The target is a bacterial DUF5615 family PIN-like protein.

Target sequence: MNFLADESCDFEVVRILRVAGHDVTSIAEVSPRLPDRSVIELAVRRKMILLTEDKDFGQLVYAGASPSGTVILLRFPANARAALPAAVTDLITQKGSELSGCFAVVQPGRVRITRMPGSSGRD

Starting minibinder sequence: SYTKEEMEELFKEFDKQFDLLMKLADKTKSKKLRKEIIKFAFSRLEFVLDMEEEYEEEQRKNQ

Predicted starting complex, target first:
Amino acid sequence: MNFLADESCDFEVVRILRVAGHDVTSIAEVSPRLPDRSVIELAVRRKMILLTEDKDFGQLVYAGASPSGTVILLRFPANARAALPAAVTDLITQKGSELSGCFAVVQPGRVRITRMPGSSGRD
Amino acid sequence: SYTKEEMEELFKEFDKQFDLLMKLADKTKSKKLRKEIIKFAFSRLEFVLDMEEEYEEEQRKNQ
Repeated sequence: MNFLADESCDFEVVRILRVAGHDVTSIAEVSPRLPDRSVIELAVRRKMILLTEDKDFGQLVYAGASPSGTVILLRFPANARAALPAAVTDLITQKGSELSGCFAVVQPGRVRITRMPGSSGRD
Repeated sequence: SYTKEEMEELFKEFDKQFDLLMKLADKTKSKKLRKEIIKFAFSRLEFVLDMEEEYEEEQRKNQ
């Protein structure tokens, strides 16, 4: 699968997904300080799954000018961060094929997945 | 204050609300109104996520 991790995304998530064989582009590595709008445009253009810990990205993507794509919001407090990488890999293993066009929130022991309006896999 | 069970029920209620708002947005023809429905849904979600974080921090302090 093809992921775009914004600058907020814990790098252990990037690392474990790459170990699992996924293609992960990290904004922190390739274009630090890229504006959120440009990150979203890149994810949409390249059909990448957006990984973020910034809770504003869902609204920015889905209430924006051209709402589409897949966003995974990661919400792990400091006392649970050790579980974050495994929670992401578990989601992708169990539900990855169902994530296209969905907004997913991943928390310690909890995953919520919602199909978003206009979430077709086509232009 | 809320018990753990009460918090779990609250989160289930918000999940249902978010899902229903997305279904409503999907049926809405006006682009402006769809955006407002989606913005409202995310505003509600942000509130719930913040409340969860405060609850969990409170539980840690009380251990």

All structures and outcomes here are computed predictions, and none comes from an experiment.

## Mutant 1

The starting design is the first template, the best design so far. Its D15 forms salt bridges with target R110 and R112, and its I38 rests against target Y62 and A63. Does D15I with I38L favour binding or disfavour it?

Prediction: Disfavours it, so the template stays. I15 touches target R112 but cannot form salt bridges, and L38 shifts to target P117. Either the lost charge pairing or the altered packing could be responsible.

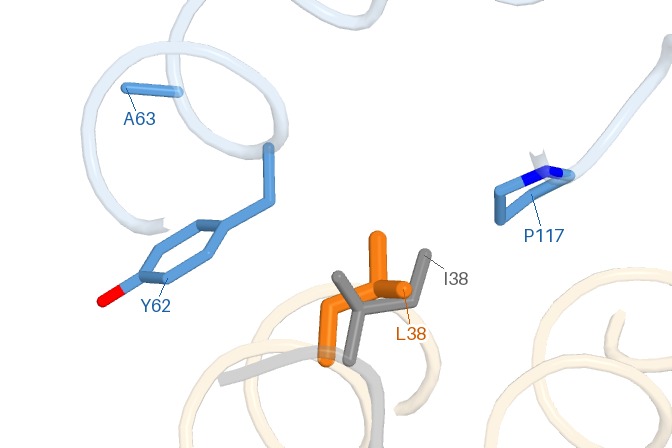
I38L beside target Y62, A63 and P117, with the old side chain gray, the new one orange and target residues blue. Only one of the repeated predictions is pictured each time, with dashes for its possible hydrogen bonds; the discussion ignores those that don't recur across predictions.

## Mutant 2

Binder K39 lies against target Q59 and A63, while binder E52 hydrogen-bonds to target Q107. Do K39A and E52K together damage binding?

Prediction: They do; modelled binding suffers badly, and both are dropped. No reliable bound arrangement emerges. A lysine may be unwelcome near the target's arginines, but its effect cannot be separated from that of K39A.

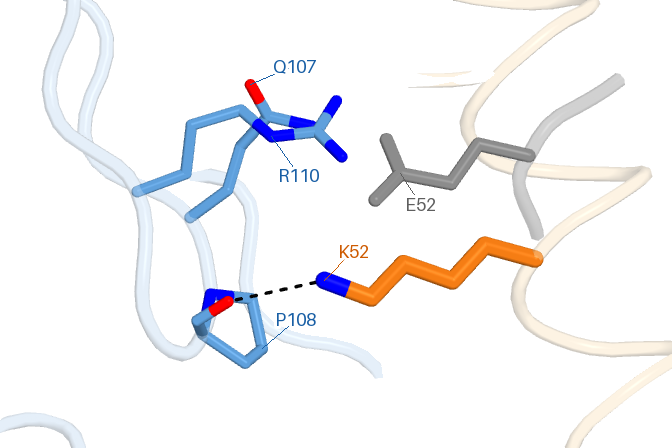
E52K near target Q107, P108 and R110.

## Mutant 3

Binder M22, in the first helix, nestles against target T114, M116 and P117. Claim: the M22Y mutant is a better binder than the template. Agree or disagree?

Prediction: Disagree; it is expected to bind far worse, and M22 stays. The mutant cannot be placed with confidence. A rigid aromatic ring may not fit where flexible methionine does.

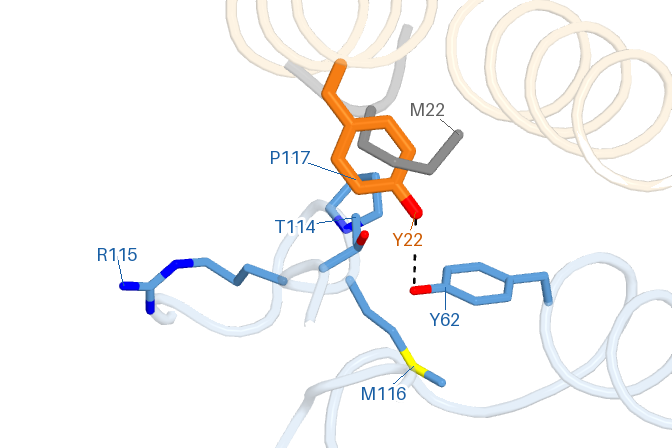
M22Y among target Y62, T114, M116 and P117.

## Mutant 4

Binder F18 contacts target F103 and T114, binder E53 pairs with target R75, and binder R60 touches target N79. Is the F18L, E53D, R60V mutant a stronger binder than the template?

Prediction: No, it is computed to be weaker and is set aside. L18 loses target F103, V60 only grazes N79, and D53 keeps its salt bridge while adding a hydrogen bond to target Q107. Lost aromatic packing is a plausible cause, though no substitution is isolated.

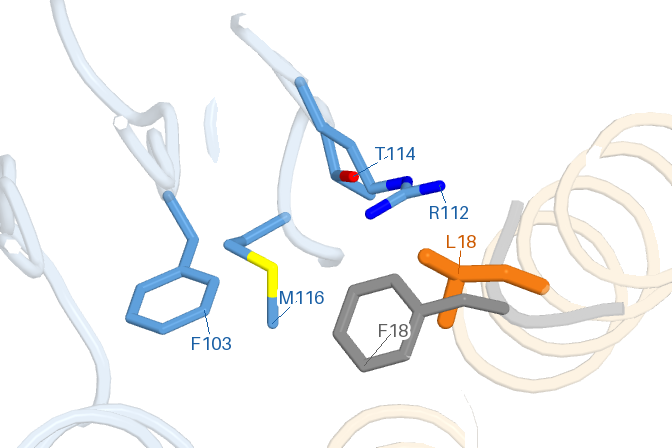
F18L beside target F103, R112, T114 and M116.

## Mutant 5

Binder L49, in the second helix, leans on target R75. If L49A were made, would binding suffer?

Prediction: Yes, predicted binding would suffer greatly, so L49 remains. No dependable complex results. Alanine is probably too short to cover the nonpolar stretch of the arginine side chain.

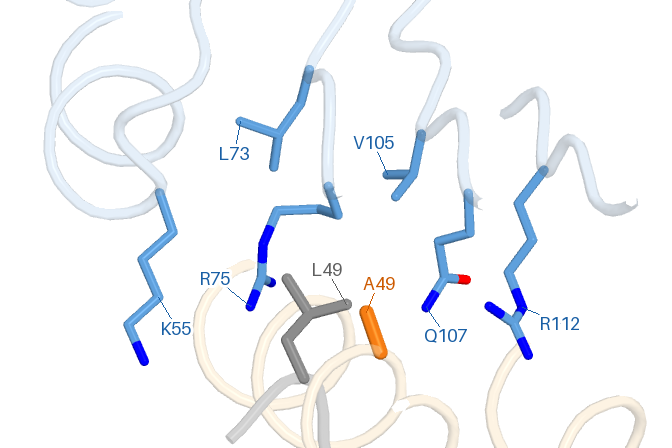
L49A amid target K55, L73, R75 and V105.

## Mutant 6

Binder M22 contacts target T114, M116 and P117. Binder A25 also meets P117, and binder R34 brushes target P117 and G118. Does combining M22V, A25S and R34I favour binding or disfavour it?

Prediction: Strongly disfavours it, and none is kept. The binder's placement becomes uncertain. Valine has less reach than methionine, and all three new residues suit a helix less well, so the cost may be shared.

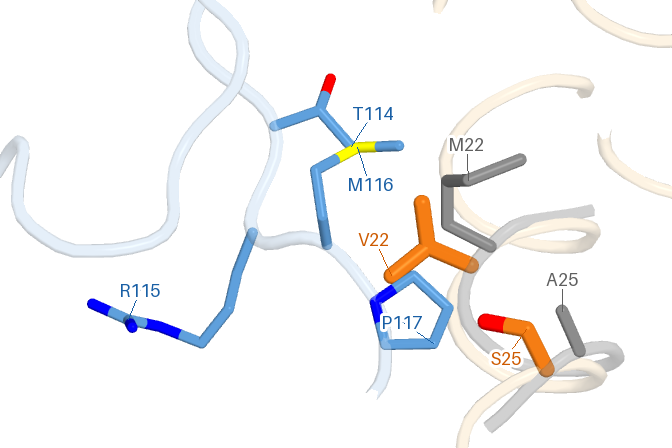
M22V and A25S, overlaid on the template's pose, near target T114, M116 and P117.

## Mutant 7

Binder F42 sits among target G58, Q59, Y62, F103 and M116. Does F42N damage binding?

Prediction: It does; expected binding falls sharply, and F42 stays. No convincing docked structure is found. A small polar amide presumably cannot fill this largely hydrophobic pocket as a phenyl ring does.

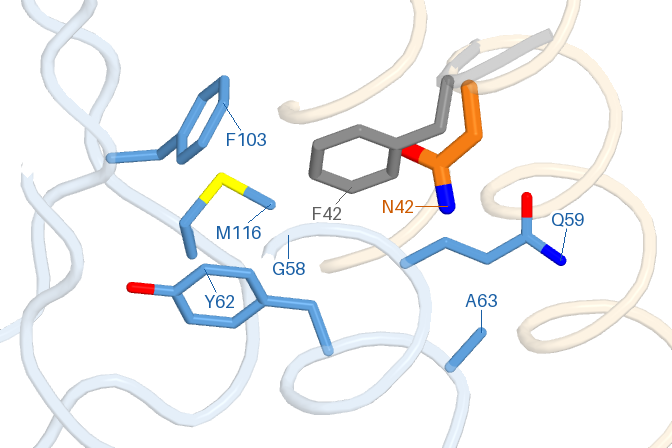
F42N, overlaid on the template's pose, among target Q59, Y62, F103 and M116.

## Mutant 8

Binder L45, a helical turn from F42, touches target F103. Claim: the L45F mutant binds better than the template. Agree or disagree?

Prediction: Agree, it is predicted to bind better and becomes the template. F45 keeps target F103 and also reaches L73 and V105, although binder K39 loses target Q59. The larger ring seems to cover the hydrophobic face of the target's strands more fully.

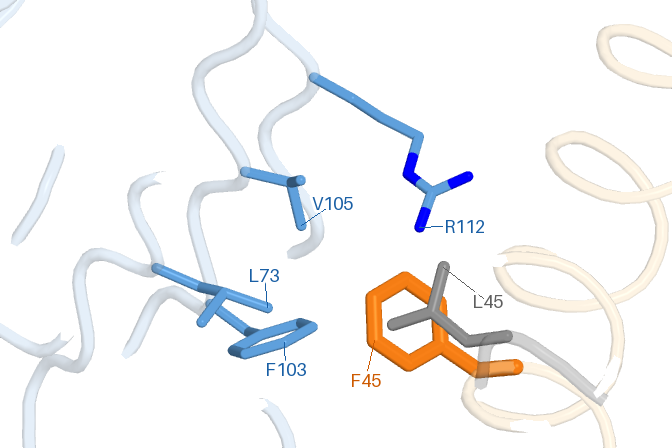
L45F against target L73, F103, V105 and R112.

## Mutant 9

Binder D15 forms salt bridges with target R110 and R112, as binder E53 does with target R75. Is the D15S, E53D mutant a stronger binder than the template?

Prediction: Yes, it is computed to be stronger, and both substitutions join L45F. S15 hydrogen-bonds to target R112, including through backbone, and D53 pairs with target K55 as well as R75. Binder F11 and F18 gain packing, while F45 loses target L73. The shorter side chains may let the helices settle more snugly, but neither can claim the credit alone.

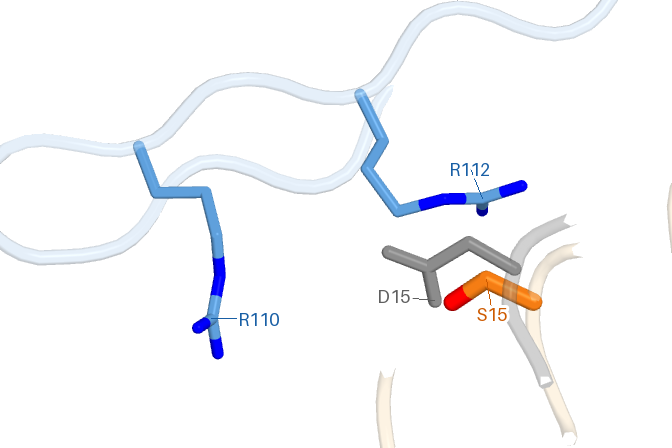
D15S beside target R110 and R112.

## Mutant 10

Binder I38 now fits against target Y62, A63 and P117, and binder D50 pairs with target K55. If I38W and D50N were made, would binding suffer?

Prediction: Yes, modelled binding would suffer severely, so the template is unchanged. The complex is too uncertain to assign contacts. Tryptophan may crowd its site, and asparagine gives up the charge that complements K55.

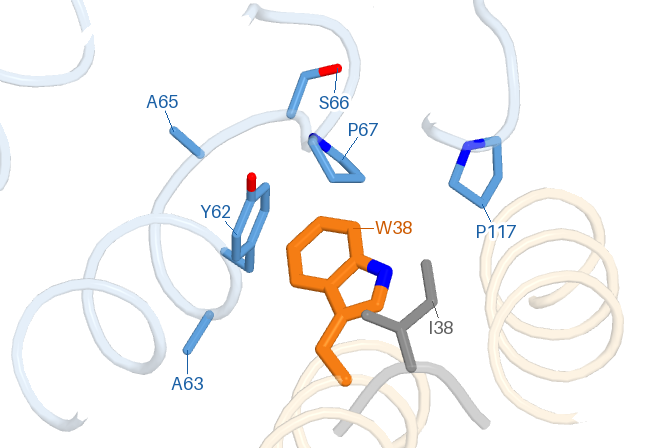
I38W near target Y62, A63, P67 and P117.

## Mutant 11

Binder E46 lies near the like-charged target D56, while binder L49 contacts target K55 and R75. Does E46D with L49F favour binding or disfavour it?

Prediction: Disfavours it, and neither is retained. D46 still faces a negative charge. F49 adds contacts with target L73 and V105, but binder F45 loses target F103. The neighbouring rings may compete for space, though E46D could also contribute.

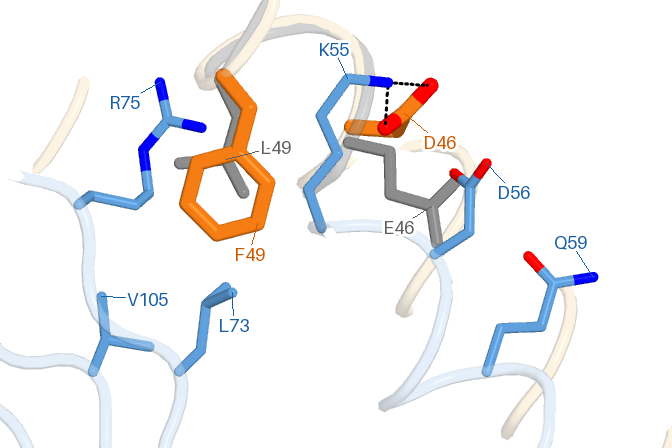
L49F and E46D near target K55, D56, L73, R75 and V105.

## Mutant 12

Binder K31 lies along the target's tail, S120 to D123, making backbone hydrogen bonds there. Binder E56 scarcely reaches target P77. Do K31D and E56W damage binding?

Prediction: They don't; computed binding is about the same, and the template stays. D31 has no stable contact, and binder K29 and R34 lose their bonds to the tail. Meanwhile W56 settles on P77, and binder K35 bonds to the backbone of target G64. Gains may offset losses, or the tail contacts may be worth little.

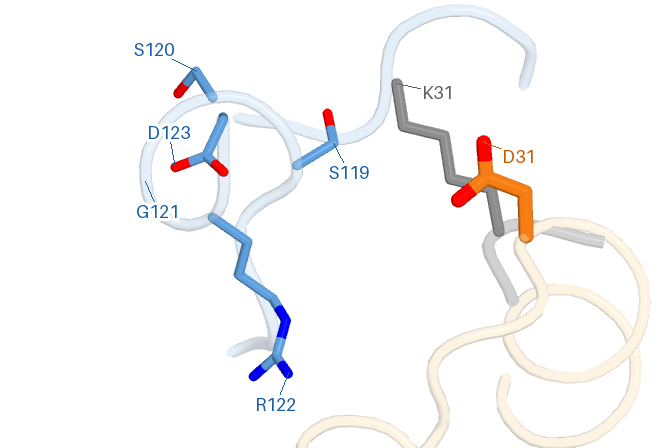
K31D alongside target S119 to D123.

## Mutant 13

Binder R34 hydrogen-bonds to the backbone of target G118 and S120, and binder F42 fills the pocket lined by target Y62, F103 and M116. Claim: the R34H, F42S mutant binds better than the template. Agree or disagree?

Prediction: Disagree; it is expected to bind far worse and is discarded. No trustworthy binding mode appears. The similar result for F42N points to the missing ring, though R34H may add to the harm.

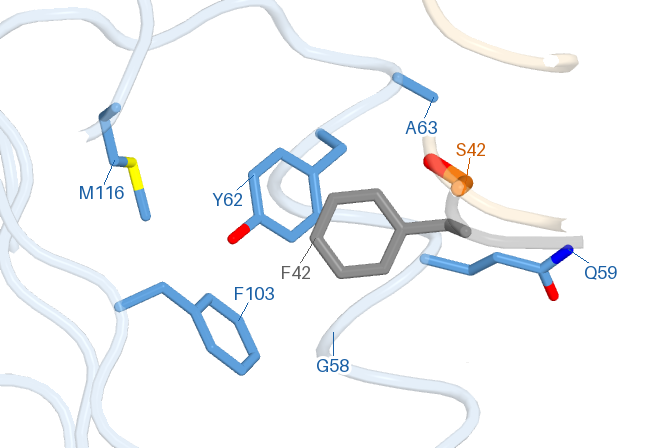
F42S among target Q59, Y62, F103 and M116.

## Mutant 14

Binder F11 rests on target R110 and R112, and binder E46 remains near target D56. Binder E52 pairs with target R75 and R110 and hydrogen-bonds to Q107. Is the F11N, E46N, E52Q mutant a stronger binder than the template?

Prediction: No, it is predicted to be much weaker and is not adopted. N11 keeps only target R110, N46 hardly meets the target, and Q52 keeps only Q107. Binder S15 and D19 each lose a bond to target R112, suggesting that the F11 ring may help position that arginine.

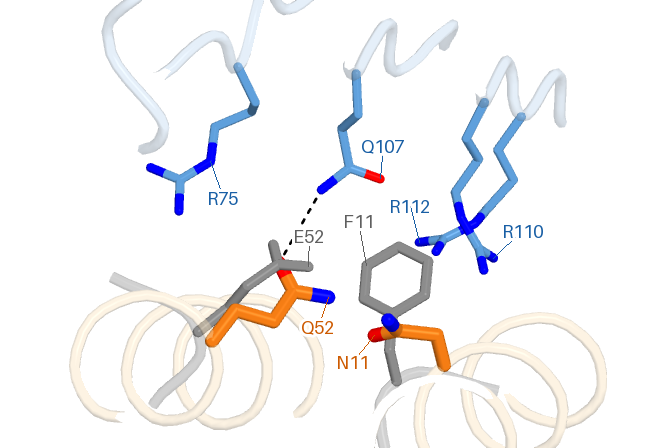
E52Q and F11N near target R75, Q107, R110 and R112.

## Mutant 15

Binder D26 touches target P117, binder E46 sits by target D56, and binder E52 engages target R75, Q107 and R110. If D26E, E46N and E52Q were made, would binding suffer?

Prediction: No, modelled binding would actually improve, and this mutant becomes the template. E26 only skims P117, N46 lies against target K55, and Q52 hydrogen-bonds to R75 and Q107. Binder D53 loses its salt bridge to K55. Relieving repulsion from D56 may outweigh the lost charge pairs. Mutant 14 shares E46N and E52Q, which implicates F11N in its decline, although D26E also differs between them.

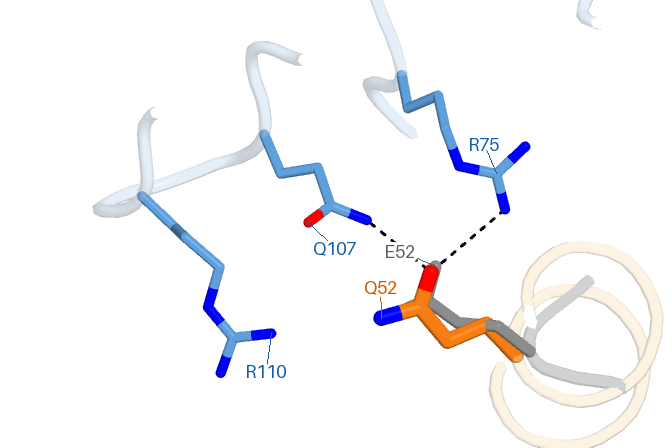
E52Q beside target R75, Q107 and R110.

## Mutant 16

Binder A25 touches target P117, and binder R34 bonds to the backbone of target G118 and S120. Does A25P with R34Q favour binding or disfavour it?

Prediction: Disfavours it, so the template stands. P25 still meets P117, but Q34 makes no lasting contact, and binder K29 and K31 lose contacts with the tail. Since mutant 12 tolerates similar losses, proline straining the first helix may be part of the cause.

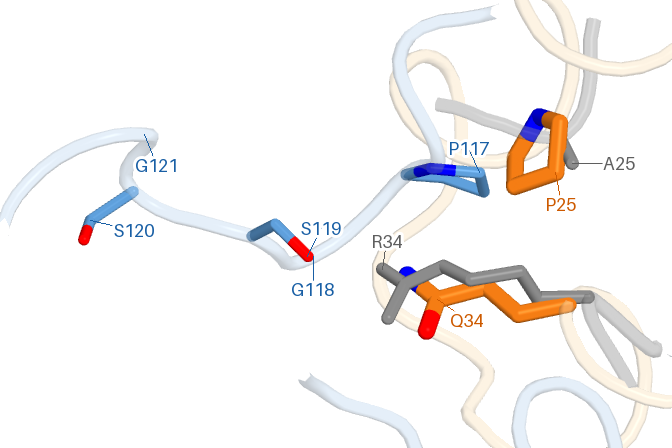
R34Q and A25P alongside target P117 to G121.

## Which design is best overall?

Mutant 15 is, carrying D15S, D26E, L45F, E46N, E52Q and E53D. It is predicted to bind far better than the starting design, with a confidently modelled interface.

Final sequence: SYTKEEMEELFKEFSKQFDLLMKLAEKTKSKKLRKEIIKFAFSRFNFVLDMQDEYEEEQRKNQ

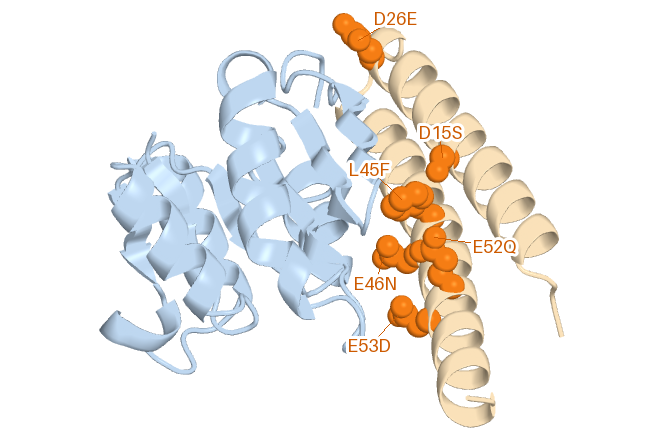
The whole final complex, with the target pale blue, the binder pale orange and side chains that differ from the start as orange spheres.

## What does this target want from a binder?

The predictions favour a hydrophobic centre over target Y62, F103, V105 and M116. Single substitutions give the clearest evidence: the binder does better with phenylalanine at 42 and 45, flexible methionine at 22, and leucine at 49 against target R75. Combined substitutions suggest also keeping binder F11, F18 and I38.

Around that centre, they favour polar side chains matched to their neighbours. Binder D19, D50 and D53 pair with target R112, K55 and R75 respectively. Yet not every position needs an acid: neutral S15 and Q52 hydrogen-bond to target arginines, and N46 avoids a like charge beside target D56, though each of these three is tested only alongside other changes.

The predictions argue against shrinking the central side chains or putting tyrosine at binder position 22. Less certainly, they disfavour bulky rings at 38 and 49, a positive charge at 52, and proline at 25.